# Side-chain chemistry at a nanobody interface with archaeal PilT

The binding site on the archaeal twitching motility protein PilT poses a mixed chemical problem. On a largely helical surface, a tryptophan and several aliphatic side chains lie close to acidic residues and a lysine. A binder must cover the nonpolar parts while accommodating the charges beside them. The binder here is a 115-residue nanobody. All structures are computed, and so is every verdict on whether a change strengthens, weakens or preserves binding.

Target sequence: MVMRKMKVVADTNFLLMPFQFKINLDAELRRLFGKYEVYVPSAVLEELENIGATDAKAALKLASRYRVVKCPECMEADECVLWVAKSIGGAVMTNDKVLREWARREGLAVVYMRGKSHLVCDGVQ

Starting nanobody: QVQLQESGGGLVQAGGSLRLSCAASGSIVSSLPITWYRQAPGKQREWVATMFVTGRTNYASSVEGRFTLSRDNAKNTVYLQMNSLKPEDTAVYYCNLSNVFNDYWGQGTQVTVSS

Co-folded model of the target and the binder:
């Protein structure tokens, strides 16, 4: 049996979520996918740095544990999330309805929070 | 493999217009940003314009207001409408698609603007 890691790409609001709603991100991703690998576009890190609040600093520390992918210059964070996810065949992790719709239009799975309590995945397979 | 084909270049007088096309062999024009570059003889390749998946566009200052990107997803084609052309716009124009791992380039189309 070949075990495949699920690749997931986080946007800014998704990385803030564990500190706003007390969700254990690792536990939820393991429940959904078993093995997974988180990618963070560099434009998302830049957005977190620009926010500067306590939650954003915590999210930056969380993100330091993940694989960073450099965005092309002048690419906005939501554009880079889509670009990385399409490149690697990964799911988009976002709570932004507009970005979810773009990701689904591109044939990508999406991971988002439901009921402020847990994560769901839509569009797998 | 993705293949890109530029077309629509040619000879035009200053002040004229041309429309370049970049056709992709796969259904990926709506899925990846598309970038136009140009290269004049003896110069380095220069960025011209980018269209992102969302439809947002960005232009080099030298062409802003004169060049316009558009796309036709059904034809898997991006267009560069070039108006008010100047002799300094003379170059080979290349389209580029890229993802994290790969760059795809066309062979280029020549644009020559005479005074």
């Amino acid at each position: 049996m070949v075990m495949r890691k699920m690749k997931v790409v986080a946007d800014t609001n998704f990385l803030l979520m564990p500190f706003q709603f007390k969700i254990n991100l690792d536990a939820e991703l393991r429940r959904l996918f078993g093995k997974y690998e988180v990618y963070v576009p560099s434009a998302v890190l830049e957005e977190l740095e620009n926010i500067g609040a306590t939650d954003a600093k915590a999210a930056l520390k969380l993100a330091s544990r993940y694989r960073v992918v450099k965005c092309p210059e002048c690419m906005e964070a939501d554009e880079c999330v889509l670009w990385v996810a399409k490149s690697i065949g990964g799911a988009v992790m976002t709570n932004d309805k507009v970005l979810r719709e773009w990701a689904r239009r591109e044939g990508l799975a999406v991971v988002y929070m439901r009921g402020k309590s847990h994560l769901v995945c839509d569009g797998v397979q | 493999q993705v293949q890109l084909q530029e077309s629509g270049g040619g000879l035009v007088q200053a002040g004229g217009s041309l429309r370049l096309s970049c056709a992709a062999s796969g259904s990926i024009v709506s899925s990846l940003p598309i970038t136009w570059y140009r290269q004049a003889p003896g110069k380095q390749r220069e960025w011209v314009a980018t269209m992102f998946v969302t439809g947002r566009t960005n232009y080099a200052s030298s062409v802003e207001g004169r060049f316009t990107l558009s796309r036709d997803n059904a034809k898997n084609t991006v267009y560069l409408q070039m108006n008010s052309l100047k002799p300094e716009d003379t170059a080979v124009y290349y389209c580029n698609l890229s993802n994290v791992f790969n760059d795809y380039w066309g062979q280029g189309t020549q644009v020559t603007v005479s005074s």

Residues are numbered sequentially along each chain, not by an antibody convention. In the starting model, the nanobody's CDR1 loop meets the target's Trp83, Lys86 and Glu106. CDR2 reaches Met75, Trp102 and acidic residues including Glu79, while CDR3 lies along the helix running through Trp83 to Ile88. Each step changes the nanobody and is compared with the current lead, the best design up to that point.

## The surface around the target's Trp83

Step 1 changes valine 53 to isoleucine in CDR2, and predicted affinity increases. Val53 rests against the target's Glu106 alone, whereas Ile53 also reaches Leu82 and Trp83. The extra carbon probably helps by covering nonpolar surface that valine cannot reach. The variant becomes the current lead.

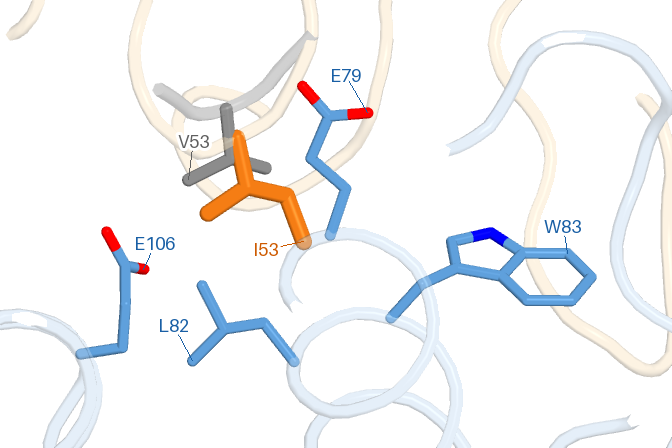
Valine 53 to isoleucine beside the target's Glu79, Leu82, Trp83 and Glu106, with the old side chain in gray, the new one in orange and target residues in blue, as in all close-ups. The close-ups each come from a single predicted structure, whose polar contacts are dashed; a bond that most other predictions lack is treated as absent in the text.

Step 2 combines serine 31 to tyrosine, phenylalanine 52 to serine and valine 100 to asparagine. Put simply, this binder is predicted to stick far less tightly, and it cannot be placed reliably on the target. In the current lead, Ser31 hydrogen-bonds to the target's Glu106, Phe52 covers Met75 and Glu79, and Val100 sits among Val69, Trp83, Val84 and Ser87. Making nonpolar contact residues polar is plausibly costly, but no single change can be blamed. None is retained.

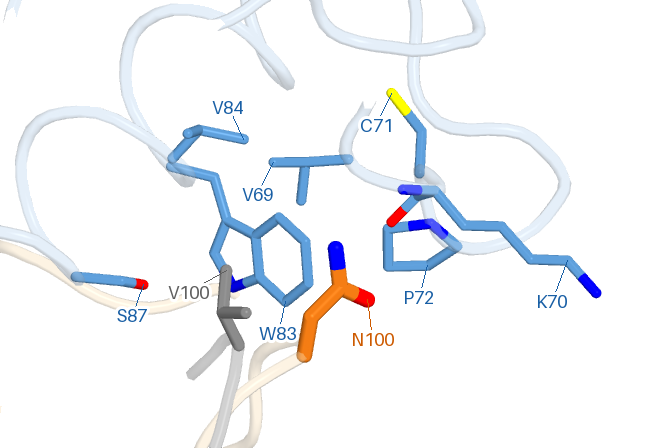
Valine 100 to asparagine, with the variant laid onto the earlier design's pose near the target's Val69, Trp83, Val84 and Ser87.

Step 3, proline 33 to leucine in CDR1, yields a keeper with better predicted binding. Pro33 touches only the target's Trp83, while Leu33 extends to Pro72 and Met75 as well. Nearby, the binder's Thr54 gains a hydrogen bond to Glu79 and Phe52 reaches Cys74, although Ile53 loses contact with Glu106. The longer aliphatic side chain appears to suit this hydrophobic patch.

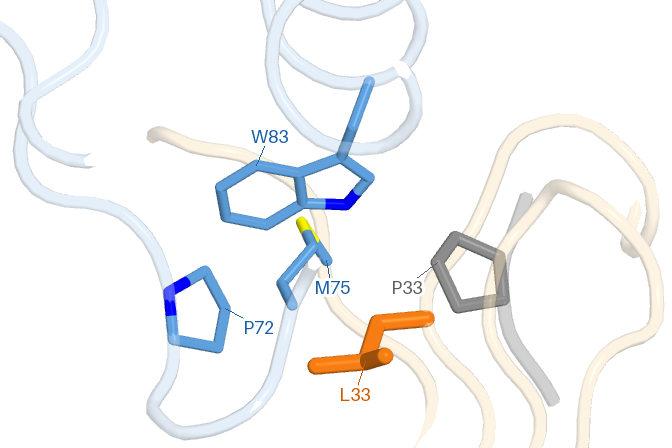
Proline 33 to leucine with the target's Pro72, Met75 and Trp83.

## CDR1 and CDR3 along the target helix

Step 4 changes asparagine 99 to aspartate in CDR3, and predicted binding trails that of the current lead. Either residue only grazes the target's Trp83 and Ser87, and the binder's Arg56 gains contact with Glu76. These contacts do not explain the decline. The change is set aside.

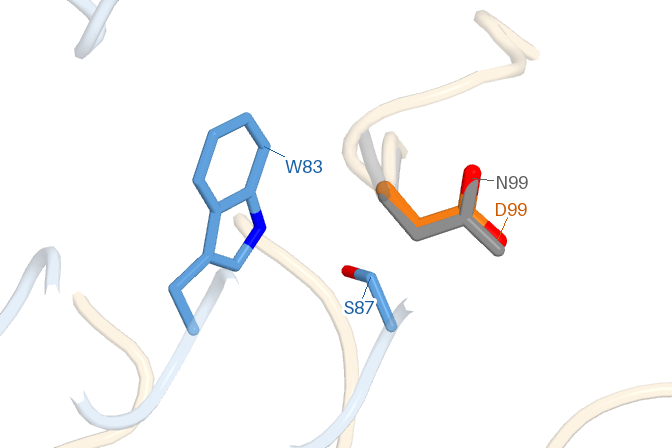
Asparagine 99 to aspartate beside the target's Trp83 and Ser87.

Step 5 introduces serine 31 to aspartate, serine 98 to proline and phenylalanine 101 to methionine. The predicted effect on binding is strongly negative. Position 31 trades contact with the target's Lys86 for a salt bridge to Arg105, but brings its negative charge close to Glu106. Pro98 keeps the backbone hydrogen bond to Trp83, while Met101 gives up the phenylalanine's packing against Ser87 and Ile88. Charge repulsion and lost packing may both contribute, and the set is discarded.

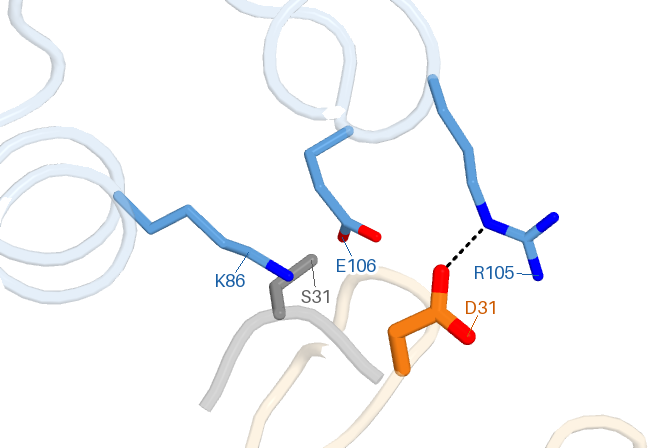
Serine 31 to aspartate, with the old binder laid onto the new pose near the target's Lys86, Arg105 and Glu106.

Step 6 combines isoleucine 28 to serine, leucine 32 to tyrosine and asparagine 99 to aspartate. Predicted affinity rises, and all three enter the current lead. Position 28 makes no stable target contact before or after, position 32 still only brushes the target's Trp83, and position 99 remains marginal. The contacts offer no explanation. Because Asp99 alone is unfavorable in step 4, the gain may come from the CDR1 changes or from the combination.

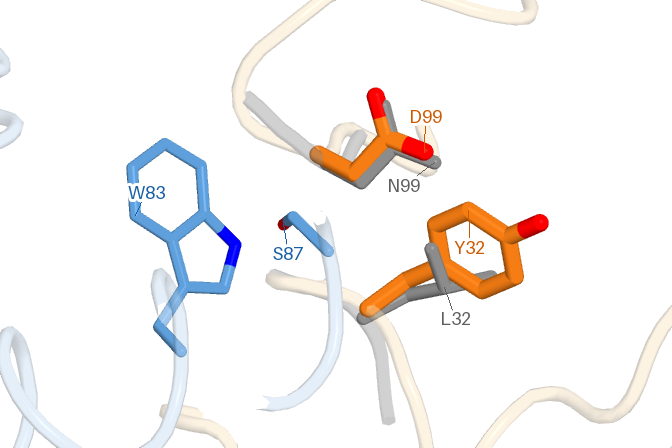
Asparagine 99 to aspartate and leucine 32 to tyrosine near the target's Trp83 and Ser87.

## The target's Cys74 loop and Val69 patch

Step 7 changes asparagine 58 to lysine in CDR2, which is expected to make the binder stick more tightly. Asn58 has no lasting contact with the target, but the longer Lys58 forms a hydrogen bond to the backbone of Cys74. That added reach probably accounts for the gain, and a positive charge may also suit this acidic part of the target. Lys58 is carried forward.

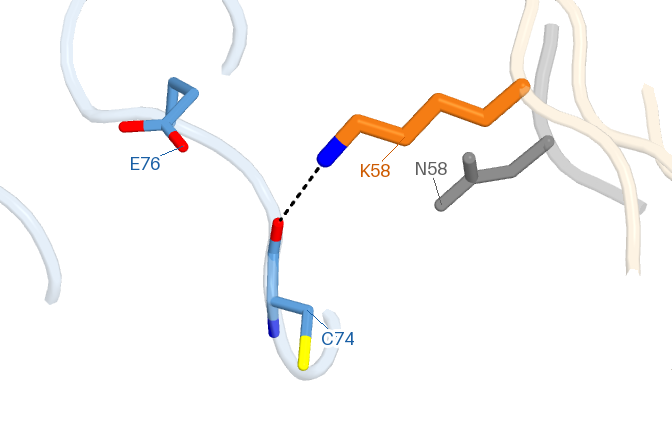
Asparagine 58 to lysine beside the target's Cys74 and Glu76.

Step 8, valine 100 to glycine in CDR3, gives a variant to drop, with far worse predicted binding. Val100 packs against the target's Val69, Trp83, Val84 and Ser87, and its backbone hydrogen-bonds to Ser87. With glycine, no dependable binding pose emerges. Removing the side chain probably leaves this patch uncovered and loosens the loop. Since the change is made alone, it suggests that Val100 is an anchor.

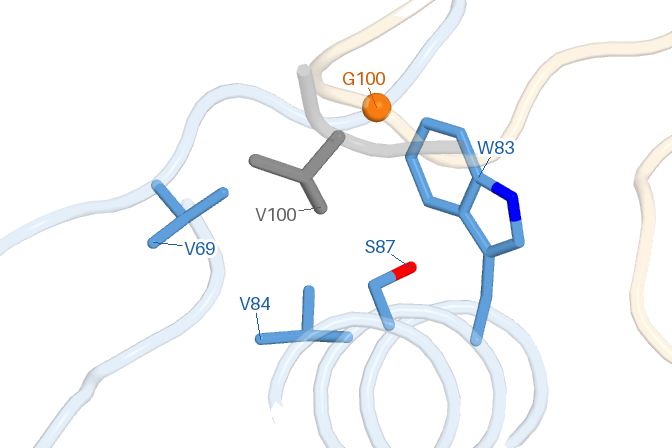
Valine 100 to glycine with the target's Val69, Trp83, Val84 and Ser87.

## CDR2 at the target's Asp78 and Glu79

Step 9 changes arginine 56 to tyrosine, and predicted binding falls far behind that of the current lead. Arg56 forms salt bridges with the target's Asp78 and Glu79, whereas Tyr56 scarcely meets Glu79. The binder's Thr54 also loses its hydrogen bond and packing with Glu79, and Phe101 leaves Ser87. The large ring may disturb neighboring contacts in addition to removing the charge pairing. Arg56 stays.

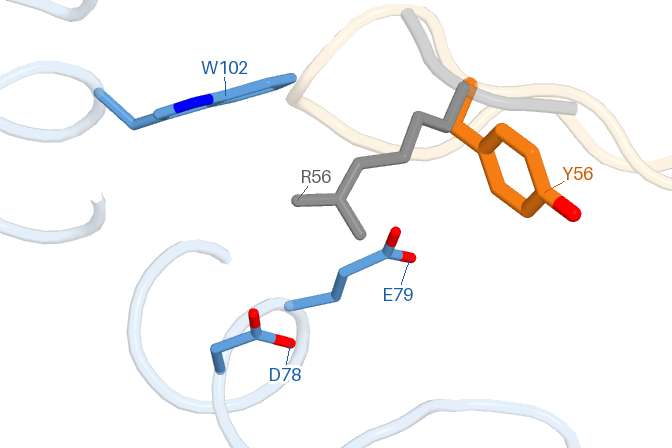
Arginine 56 to tyrosine near the target's Asp78, Glu79 and Trp102.

Step 10 combines leucine 33 to glutamate, threonine 54 to isoleucine and arginine 56 to methionine. The computed effect on binding is sharply negative, and the binder's position becomes uncertain. The set puts a carboxylate where Leu33 covers the target's Pro72, Met75 and Trp83. It also removes the hydroxyl and the positive charge that engage Glu79. Any of these could matter, and none of the changes is kept.

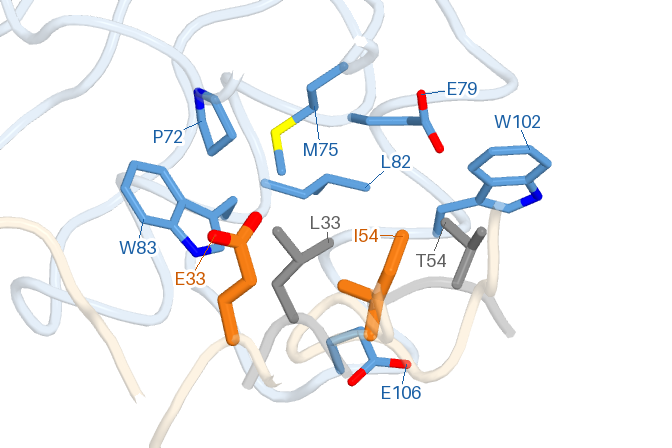
Threonine 54 to isoleucine and leucine 33 to glutamate among the target's Pro72, Met75, Glu79, Trp83 and Trp102.

Step 11 introduces phenylalanine 52 to aspartate, threonine 54 to phenylalanine and arginine 56 to lysine. Predicted affinity decreases greatly, again without a trustworthy pose. Lysine preserves the charge at position 56, but aspartate adds a negative charge where Phe52 rests on the target's Met75 and Glu79. Phe54 cannot supply the threonine's side-chain hydrogen bond. Their separate costs are unknown, and the current lead stands.

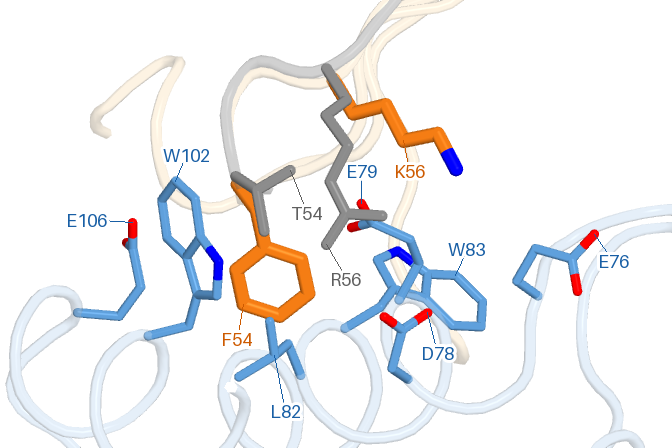
Threonine 54 to phenylalanine and arginine 56 to lysine, with the variant laid onto the earlier design's pose near the target's Asp78, Glu79 and Trp102.

Step 12 combines leucine 33 to arginine, phenylalanine 52 to tryptophan and arginine 56 to lysine. In short, this binder is predicted to hold the target far less tightly, and its placement is unresolved. Leu33 and Phe52 both contact the target's Met75, so enlarging both may crowd that patch, while Arg33 also brings charge to a nonpolar surface. Whether Lys56 could maintain the arginine's salt bridges remains open. The variant is rejected.

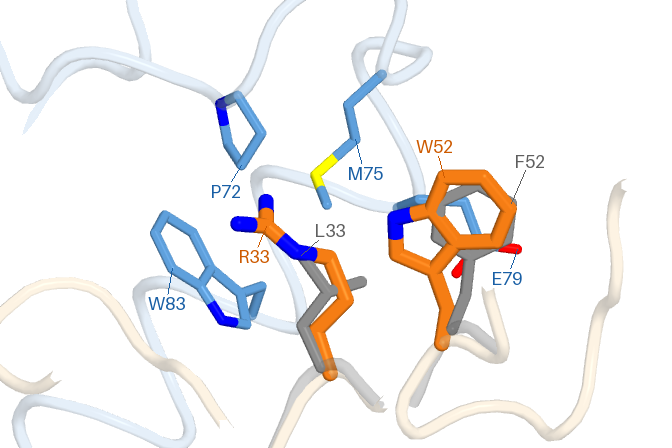
Leucine 33 to arginine and phenylalanine 52 to tryptophan, with the variant laid onto the earlier design's pose near the target's Pro72, Met75, Glu79 and Trp83.

## Polar contacts and flanking residues

Step 13 introduces serine 31 to asparagine, aspartate 99 to asparagine and aspartate 103 to serine. The variant is predicted to bind better and is kept as the current lead. Ser31 only skims the target's Lys86, whereas Asn31 hydrogen-bonds to it. Position 99 lies against Ser87 either way, and position 103 has no persistent target contact. The new hydrogen bond may help, as may shedding negative charge near a partly acidic site, but the contributions cannot be separated.

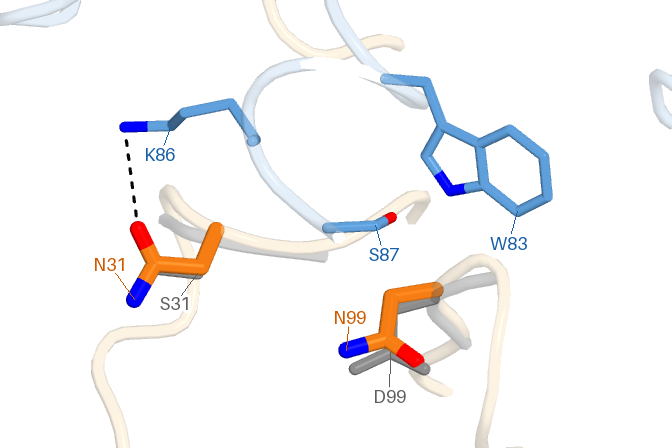
Aspartate 99 to asparagine and serine 31 to asparagine with the target's Trp83, Lys86 and Ser87.

Step 14 changes threonine 54 to tyrosine, and modelled binding is much weaker than that of the current lead. Tyr54 keeps the packing against the target's Glu79 and Trp102 and adds Asp78 and Leu82, but loses the hydrogen bond to Glu79. The binder's Arg56 gives up its salt bridge to Asp78 and meets Cys74 and Glu76, while Ile53 loses contact with Glu106. Broader packing apparently cannot make up for the disrupted polar arrangement. Thr54 stays.

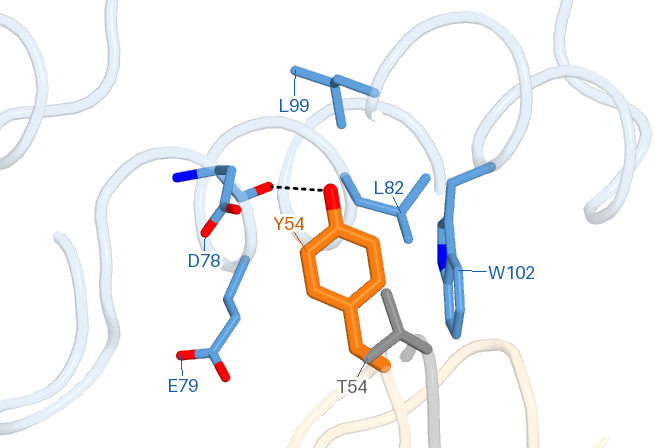
Threonine 54 to tyrosine among the target's Asp78, Glu79, Leu82, Leu99 and Trp102.

Step 15 changes arginine 56 to histidine, with an essentially neutral effect on predicted binding. The salt bridges to the target's Asp78 and Glu79 disappear, and His56 makes only slight contact with Glu79. The charge pairing therefore seems dispensable here. Unlike the tyrosine in step 9, histidine leaves the contacts of the binder's Thr54 intact, which may explain the difference. With no gain, the current lead keeps Arg56.

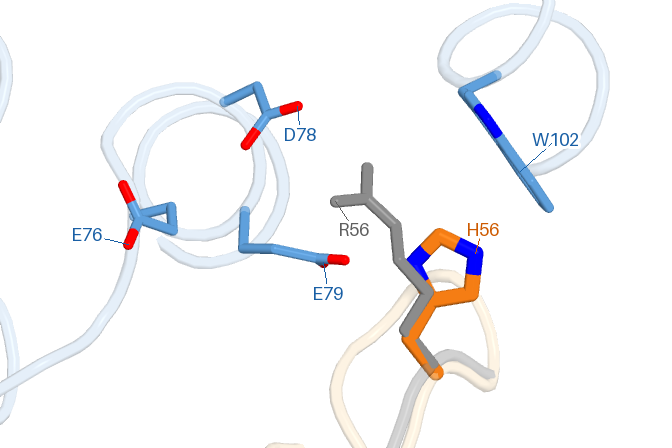
Arginine 56 to histidine near the target's Glu76, Asp78, Glu79 and Trp102.

Step 16 combines leucine 33 to methionine, arginine 56 to glycine and phenylalanine 101 to valine. Predicted affinity decreases. Met33 preserves the packing against the target's Pro72, Met75 and Trp83, but Gly56 loses contact with Asp78 and Glu79, and Val101 no longer holds Ser87 and Ile88. The shortened side chains are the likelier causes, though neither is tested alone. The changes are not adopted.

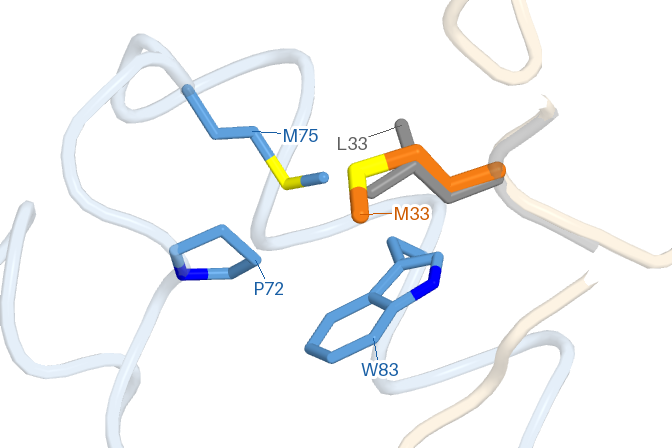
Leucine 33 to methionine with the target's Pro72, Met75 and Trp83.

## The resulting complex

The best design is the one from step 13. It differs from the start by Ser28, Asn31, Tyr32, Leu33, Ile53, Lys58 and Ser103, with position 99 back at its original asparagine. It is predicted to bind far better than the starting nanobody, and its interface is modelled with confidence.

Final nanobody: QVQLQESGGGLVQAGGSLRLSCAASGSSVSNYLITWYRQAPGKQREWVATMFITGRTKYASSVEGRFTLSRDNAKNTVYLQMNSLKPEDTAVYYCNLSNVFNSYWGQGTQVTVSS

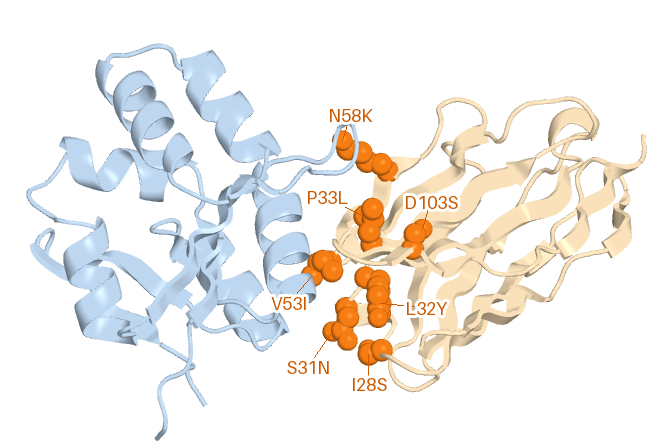
The whole final complex, with the target in pale blue, the binder in pale orange and the side chains that differ from the start as orange spheres.

## What this target wants from a binder

The predictions favor aliphatic side chains surrounding the target's Trp83. The binder's Leu33 extends this coverage to Pro72 and Met75, Ile53 to Leu82, and Val100 to Val69 and Val84. Phe52 against Met75 and Phe101 against Ile88 also appear worth preserving, although they are only varied alongside other changes.

Around this core, the predictions favor well-placed hydrogen bonds: a small hydroxyl side chain at binder position 54 for the target's Glu79, and a long donor at 58 for the Cys74 backbone. A neutral amide at 31 pairs with Lys86, though its benefit is not isolated. Position 56 accepts arginine or histidine, and asparagine outperforms aspartate at 99 when the two are compared alone.

The clearest things to avoid, according to the predictions, are glycine at binder position 100 and tyrosine at 54 or 56. Combined changes also argue, less directly, against charge at 33, polar or acidic residues at 52, and a carboxylate at 31 beside the target's Glu106.